Fitting a minibinder to RPC9

The surface covered by the binder is a largely helical face, with neighbouring loops, of DNA-directed RNA polymerase III subunit RPC9 from Acrobeloides nanus. It mixes nonpolar side chains with polar and charged ones, and the 73-residue binder lays its beta strands across it.

Target sequence, possibly one domain of the protein: TLKMEVVDPTNMLLTNQEVLTLLKEVKARPQPGKRSRNHATIVHETMKYLSTSPAAAQNRQHIEKLILSVEKFKLFPFEIMQLINLRPSTQVELQLLIEEAEERLTVDQVDELLKIIKNCLPPQKKEN

Starting binder: GLRVLAAFPGDGFYIAIAADDETGDVSIYRADADDDLDDDDPVLGLSIDRETREVTDVPIPASEFRRLVAAAR

Computed backbone of the complex, before any changes:
């Protein structure tokens, strides 16, 4: 069977959880002669930041559940990515992430989205 | 173009995490906070190919780095 280069049809922007996973792989890779000091600093500091963000508590199942649960709201992929990465907890926070939210979502729909986010995505550590 | 995922300060530097709109590749850029960079001076970074996981060096202009940091706020 021919190995085809498949473009992911979802074309979802990478989430911070996926970035953290990729960075763990990069850090584990044995490339002593190639990695610059700048690479090591970038990997270290980015992993440090992400480890204190919502991404640190998330897994693939949390993210997939969110994506499916918000499908009816017809959000842009970038908006869904921001919901996952930032885990808004108030109407103001959520409305800032959605382009033209006042024209696209009713107050009841914003409330429903906040409940879905809370149900699908675990909180950051140390916030509990 | 590049779409920001996050930007944050560190001890004497800033980092921006971005994704390429067309490929989905992740890129991460770092600049010293005290650098006096012209718009077209390079800011160094790395790019991670979404499919192959290969890491390459990918500089961007300082003006673009500043745009990413501003967009993350």
């Amino acid at each position: 069977t021919l190995k085809m280069e498949v473009v992911d049809p979802t074309n979802m922007l990478l989430t911070n959880q996926e970035v953290l996973t990729l960075l763990k792989e990069v850090k584990a890779r044995p490339q002593p002669g190639k990695r610059s000091r700048n690479h090591a600093t970038i990997v270290h500091e980015t992993m440090k930041y992400l480890s204190t963000s919502p991404a640190a508590a998330q897994n693939r199942q949390h993210i997939e559940k969110l994506i499916l649960s918000v499908e009816k709201f017809k959000l842009f992929p970038f908006e869904i990515m921001q919901l996952i990465n930032l885990r808004p907890s108030t109407q103001v926070e959520l409305q800032l992430l959605i382009e033209e939210a006042e024209e696209r979502l009713t107050v009841d729909q914003v409330d429903e989205l906040l409940k879905i986010i809370k149900n699908c995505l675990p909180p950051q550590k140390k916030e509990n | 173009g590049l779409r920001v995922l996050a930007a944050f300060p560190g001890d004497g530097f800033y980092i921006a995490i971005a994704a390429d709109d067309e490929t989905g590749d992740v890129s991460i850029y770092r600049a010293d906070a005290d650098d006096d960079l012209d718009d077209d001076d390079p800011v160094l970074g790395l790019s991670i190919d979404r499919e192959t996981r290969e890491v390459t060096d990918v500089p961007i202009p300082a003006s673009e780095f500043r745009r990413l940091v501003a967009a993350a706020r």

All structures and effects on binding here come from computation, not measurement. Each variant is made from, and compared with, the best design so far, called the parent. Substitutions are always in the binder.

1. Problem: What does F13V + R30N, in strands 2 and 3, do to the starting design? Solution: It is predicted to leave binding about the same, so the parent stays. Binder position 13 trades the target's Glu45 for Thr41. Position 30 keeps the target's Ile42, leaves Thr41 and hydrogen-bonds to Asn38. The binder's Asp11 gains a backbone hydrogen bond to Glu45 but brings like charges together, so gains and losses may cancel.

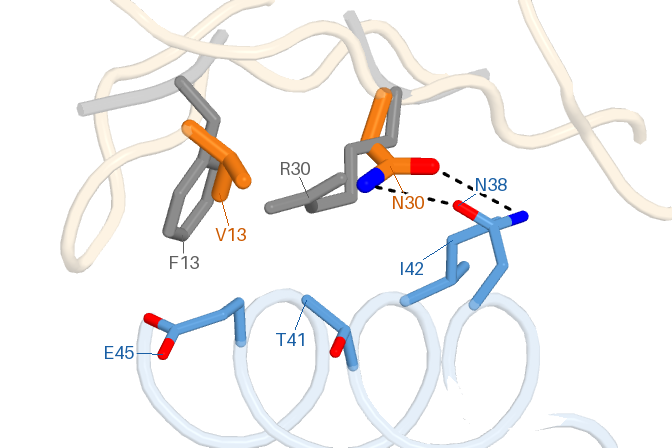
R30N and F13V near target Asn38, Thr41, Ile42 and Glu45, with old side chains gray, new ones orange and target residues blue. Throughout, dashed lines are the polar contacts of just the one model drawn; some don't hold up in repeat predictions, and the text doesn't count them.

2. Problem: How does V26F + G45M, enlarging residues in strands 3 and 4, fare? Solution: It is predicted to impair binding severely and is dropped. The parent's Val26 sits against target Leu14, Val19 and Leu22, while its Gly45 only grazes Asn38 and Ile42. Either larger side chain might crowd the interface, but the variant yields no reliable model to inspect.

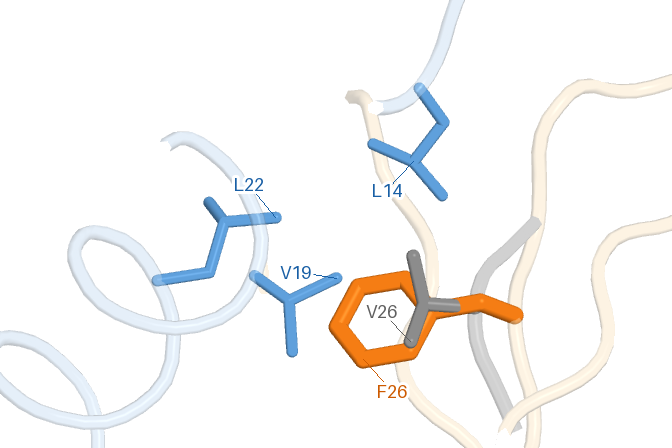
V26F beside target Leu14, Val19 and Leu22.

3. Problem: What follows from R3Q + F13Y, in strands 1 and 2? Solution: The pair is predicted to improve binding and becomes the parent. Binder position 3 gives up its contact with target Phe78, while Tyr13 lies against target Glu45 as phenylalanine did. The binder's Arg30 now forms a salt bridge with Glu45, and its Arg50 hydrogen-bonds to the backbone of target Asn11. These indirect gains may explain the result, though neither substitution can be credited alone.

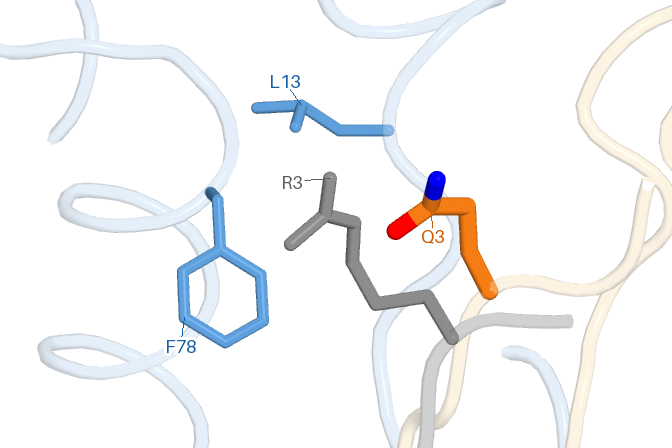
R3Q with target Leu13 and Phe78.

4. Problem: What happens with L5F + I28D, in strands 1 and 3? Solution: A large impairment of binding is predicted, and the parent is kept. Its Leu5 touches target Leu14 and Met81, and its Ile28 nestles among Leu23, Ile42 and Thr46. No trustworthy complex emerges for the variant. Burying aspartate's charge among mostly nonpolar groups is probably costly, and the phenylalanine may also fit poorly.

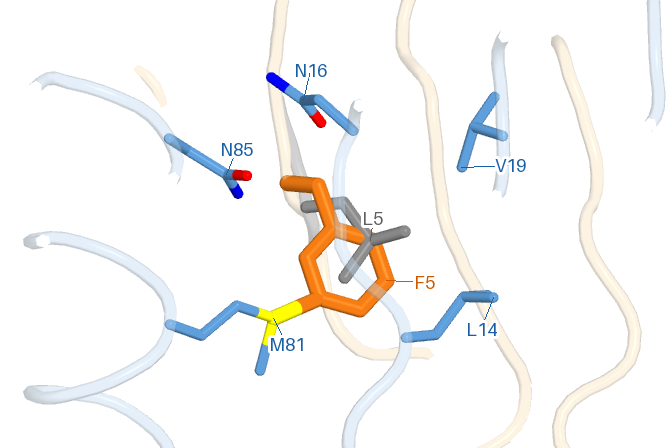
L5F near target Leu14, Val19 and Met81.

5. Problem: How does the parent respond to V4L + R30N, in strands 1 and 3? Solution: This variant is predicted to impair binding strongly and is set aside. Binder position 4 hardly reaches the target with either side chain. Asn30 retains target Ile42 but loses Thr41 and the salt bridge to Glu45. R30N was tolerated in variant 1, whose parent lacked that bridge, which suggests the charge pair matters, although V4L may contribute.

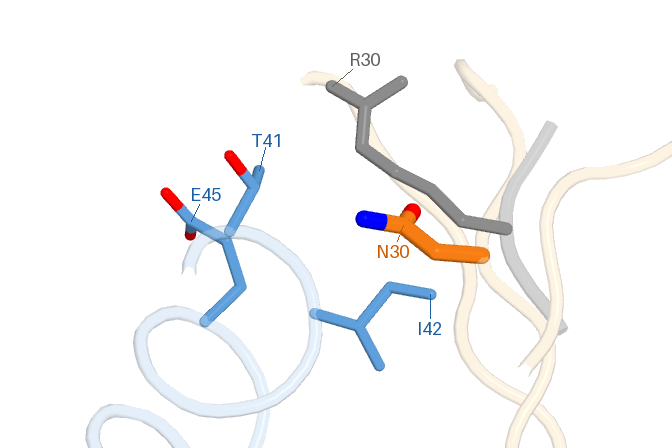
R30N beside target Thr41, Ile42 and Glu45.

6. Problem: What is the effect of F8Y + L44F, in strand 1 and a loop? Solution: It is predicted to impair binding, so the parent stands. The binder's Tyr8 still rests on target Tyr49 and adds hydrogen bonds to the backbone of Glu45 and Thr46. Its Phe44 only brushes target Asn38, against which leucine packed. The new bonds may not repay the cost of taking a hydroxyl out of water, but the contacts leave the cause uncertain.

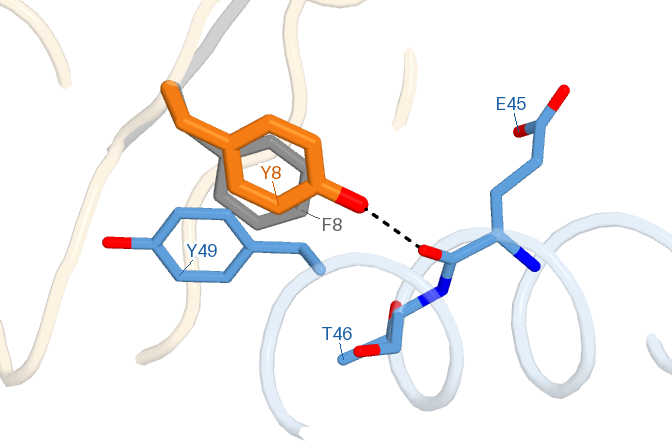
F8Y with target Glu45, Thr46 and Tyr49.

7. Problem: What if L5S + L44R makes two leucines, in strand 1 and a loop, polar? Solution: Predicted binding is essentially unchanged, and the parent remains. The binder's Ser5 loses target Met81 but still touches Leu14 and hydrogen-bonds to its backbone, perhaps compensating. Its Arg44 lies against target Asn38 as leucine did. Neither position seems to require leucine.

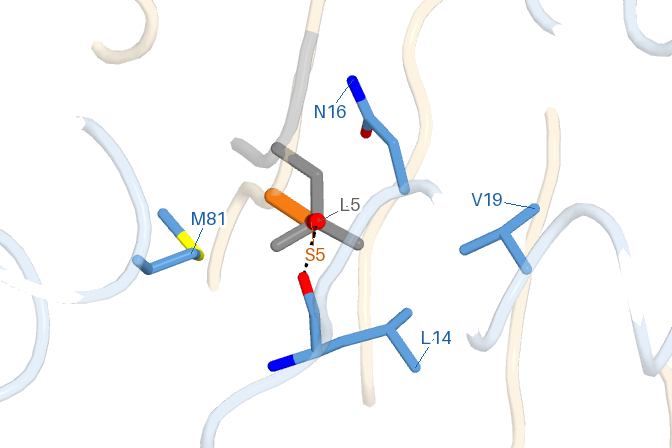
L5S near target Leu14, Asn16, Val19 and Met81.

8. Problem: Where does L44D + V55P, in a loop and strand 5, lead? Solution: No appreciable change in binding is predicted, and the variant is not adopted. The binder's Asp44 hydrogen-bonds to target Asn38, while its Pro55 keeps Val26 and loses His39. With either charge accepted, binder position 44 probably remains open to water.

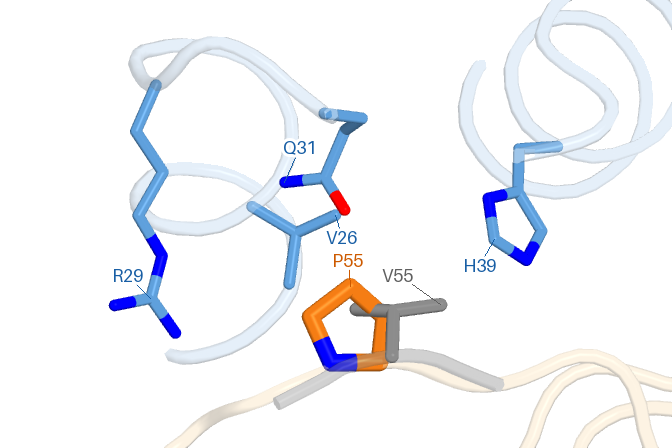
V55P with target Val26, Arg29, Gln31 and His39.

9. Problem: How does Y13R + I28V, in strands 2 and 3, compare with the parent? Solution: It is predicted to impair binding greatly and is discarded. The binder's Arg13 gains a salt bridge to target Glu45, but its Val28, one carbon shorter than isoleucine, loses Leu23 and Thr46 and keeps only Ile42. An underfilled hydrophobic patch plausibly outweighs the new charge pair, though losing the tyrosine ring could also hurt.

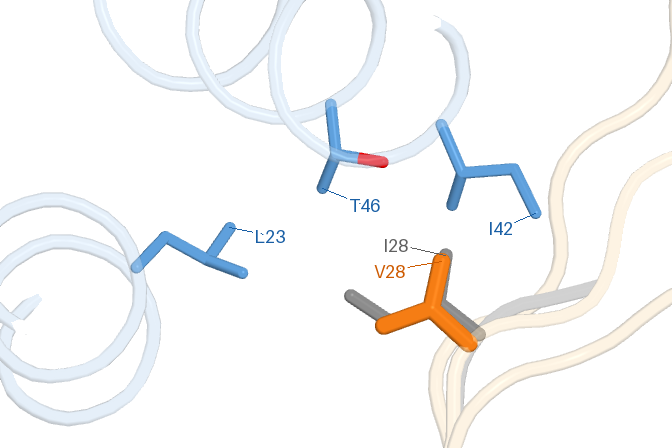
I28V beside target Leu23, Ile42 and Thr46.

10. Problem: What comes of I17W + L46W, placing tryptophans in strands 2 and 4? Solution: Binding is predicted to be heavily impaired, so neither is kept. The parent's Ile17 meets target Val19 and Thr46, and its Leu46 meets His39 and Ile42. The variant cannot be placed on the target with confidence, perhaps because one or both rings are too large for these spaces.

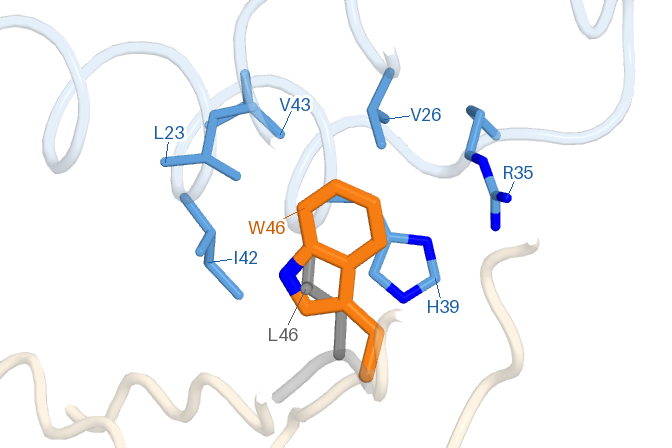
L46W near target Leu23, Val26, His39 and Ile42.

11. Problem: What does R53G + V58A, trimming residues in strand 5 and a loop, do? Solution: It is predicted to improve binding and becomes the new parent. The binder's Arg53 had packed against target Leu22, formed a salt bridge with Glu25 and made a backbone hydrogen bond to Arg29; Gly53 merely skims Val26 and Arg29. Binder position 58 has no lasting contact either way. The contacts do not explain the gain, although glycine may let the backbone settle differently.

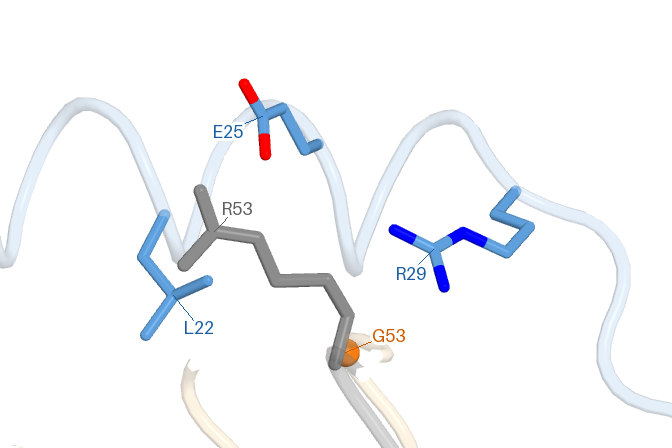
R53G with target Leu22, Glu25 and Arg29.

12. Problem: How does A19L + E54I, in strands 2 and 5, perform? Solution: This pair is predicted to improve binding, and both substitutions are carried forward. The binder's Leu19 reaches target Met12 and Leu13, where alanine touched Leu14. Its Ile54 packs against target Pro32, whereas glutamate scarcely met Arg29. Extra nonpolar contact at both sites probably outweighs losses elsewhere, including a salt bridge from binder Arg50 to target Glu18.

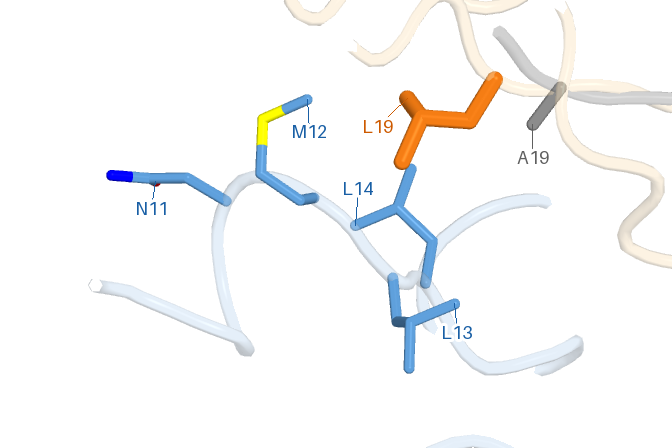
A19L beside target Asn11, Met12, Leu13 and Leu14.

13. Problem: What results from the conservative pair V26I + R30K, in strand 3? Solution: It is predicted to impair binding and is left behind. The binder's Ile26 adds contact with target Leu14, but its Lys30 touches only Ile42 and loses the salt bridge to Glu45. Positive charge alone may be insufficient, since arginine reaches farther and offers more hydrogen-bond donors. The binder's Leu19 also slips off target Leu13.

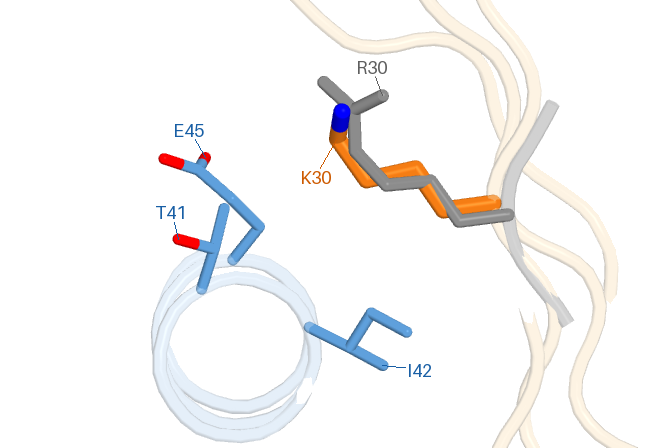
R30K near target Thr41, Ile42 and Glu45.

14. Problem: What happens with Y13W + R50K, in strand 2 and a loop? Solution: The prediction is a severe impairment of binding, and the parent holds. The binder's Trp13 still lies on target Glu45. Its Lys50, however, abandons target Leu14 and Leu22, where arginine packed, and only grazes Leu2 and Lys3. That lost packing is a plausible cause, though the bulkier ring cannot be excluded.

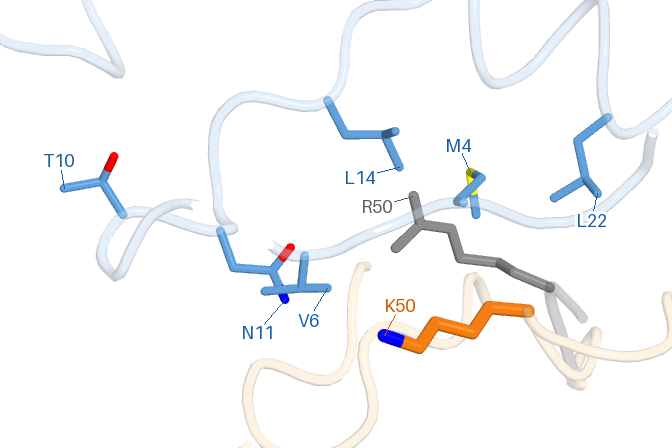
R50K with target Met4, Asn11, Leu14 and Leu22.

15. Problem: How does L5N + G53D, in strands 1 and 5, turn out? Solution: The variant is predicted to impair binding and is not retained. The binder's Asn5 hydrogen-bonds to the backbone of target Leu14 but loses Leu13 and Met81. Its Asp53 gains a salt bridge with target Arg29 while approaching the like charge of Glu25. Since serine was tolerated at position 5 in an earlier parent, repulsion or lost flexibility at 53 may be involved.

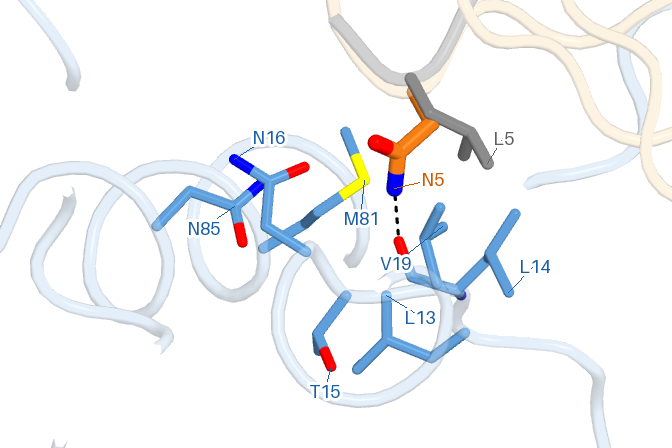
L5N near target Leu13, Leu14 and Met81.

16. Problem: What is the effect of R30T + R50Y, replacing arginines in strand 3 and a loop? Solution: It is predicted to impair binding sharply, leaving the parent in place. The binder's Thr30 keeps target Ile42 but has no bridge to Glu45. Its Tyr50 moves from target Leu14 and Leu22 to Lys3 and Met4. Both losses echo variants 13 and 14, and either could be responsible.

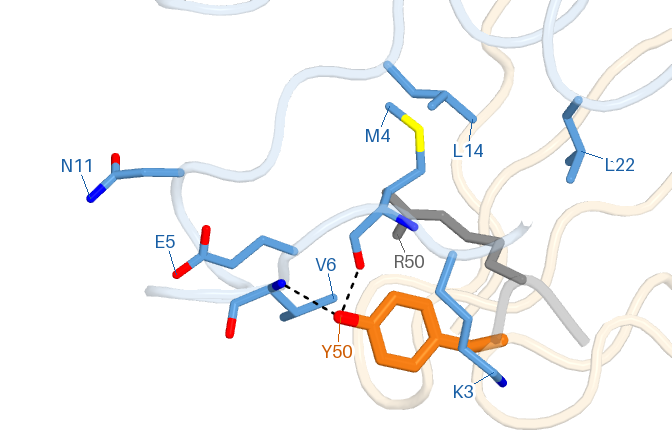
R50Y with target Lys3, Met4, Leu14 and Leu22.

17. Problem: What does A6Y + I17R, in strands 1 and 2, bring? Solution: Predicted binding is greatly impaired, and the parent is retained. Its Ala6 just reaches target Asn16, while its Ile17 packs against Val19 and Thr46. The variant gives no dependable bound structure. Arginine may be too long and charged for that patch, and tyrosine may lack room.

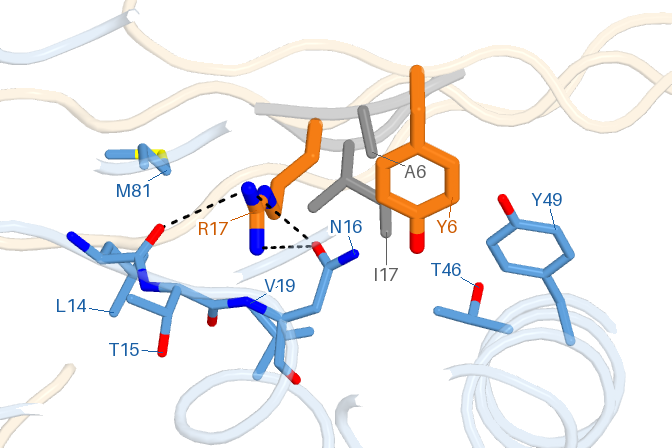
I17R and A6Y near target Asn16, Val19, Thr46 and Tyr49.

The best design is variant 12, carrying R3Q + F13Y + A19L + R53G + E54I + V58A. It is predicted to bind far better than the start, with a confidently modelled interface.

Final binder: GLQVLAAFPGDGYYIAIALDDETGDVSIYRADADDDLDDDDPVLGLSIDRETGIVTDAPIPASEFRRLVAAAR

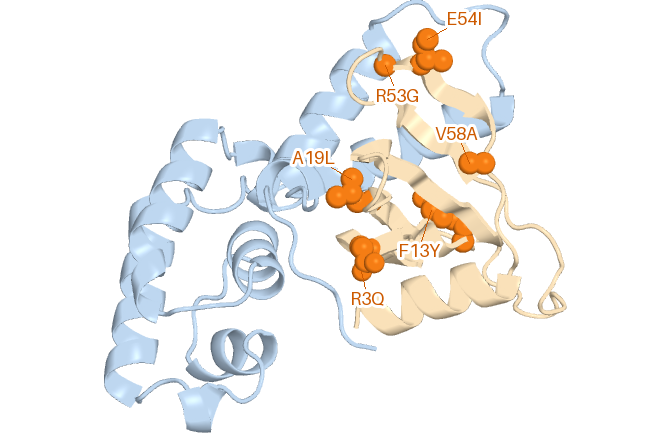
The final complex, with the target pale blue, the binder pale orange and side chains that differ from the start as orange spheres.

Because substitutions come in pairs, preferences at single positions are inferences. At the centre, the predictions favor medium-sized aliphatic binder residues: Ile17 on target Val19 and Thr46, Val26 on Leu22, Ile28 among Leu23, Ile42 and Thr46, and Leu46 on His39 and Ile42. Around these, they favor binder Phe8 on target Tyr49, Tyr13 and a salt-bridging Arg30 at Glu45, and Arg50 across Leu14 and Leu22. Toward the target's loops, they favor binder Leu19 on Met12 and Leu13, Ile54 on Pro32, and Gly53, whose backbone hydrogen-bonds to Gln31. Binder positions 5 and 44 accept some polar side chains. The predictions argue against large rings or charges in the centre, shortening Ile28, and replacing Arg30 or Arg50, even with lysine.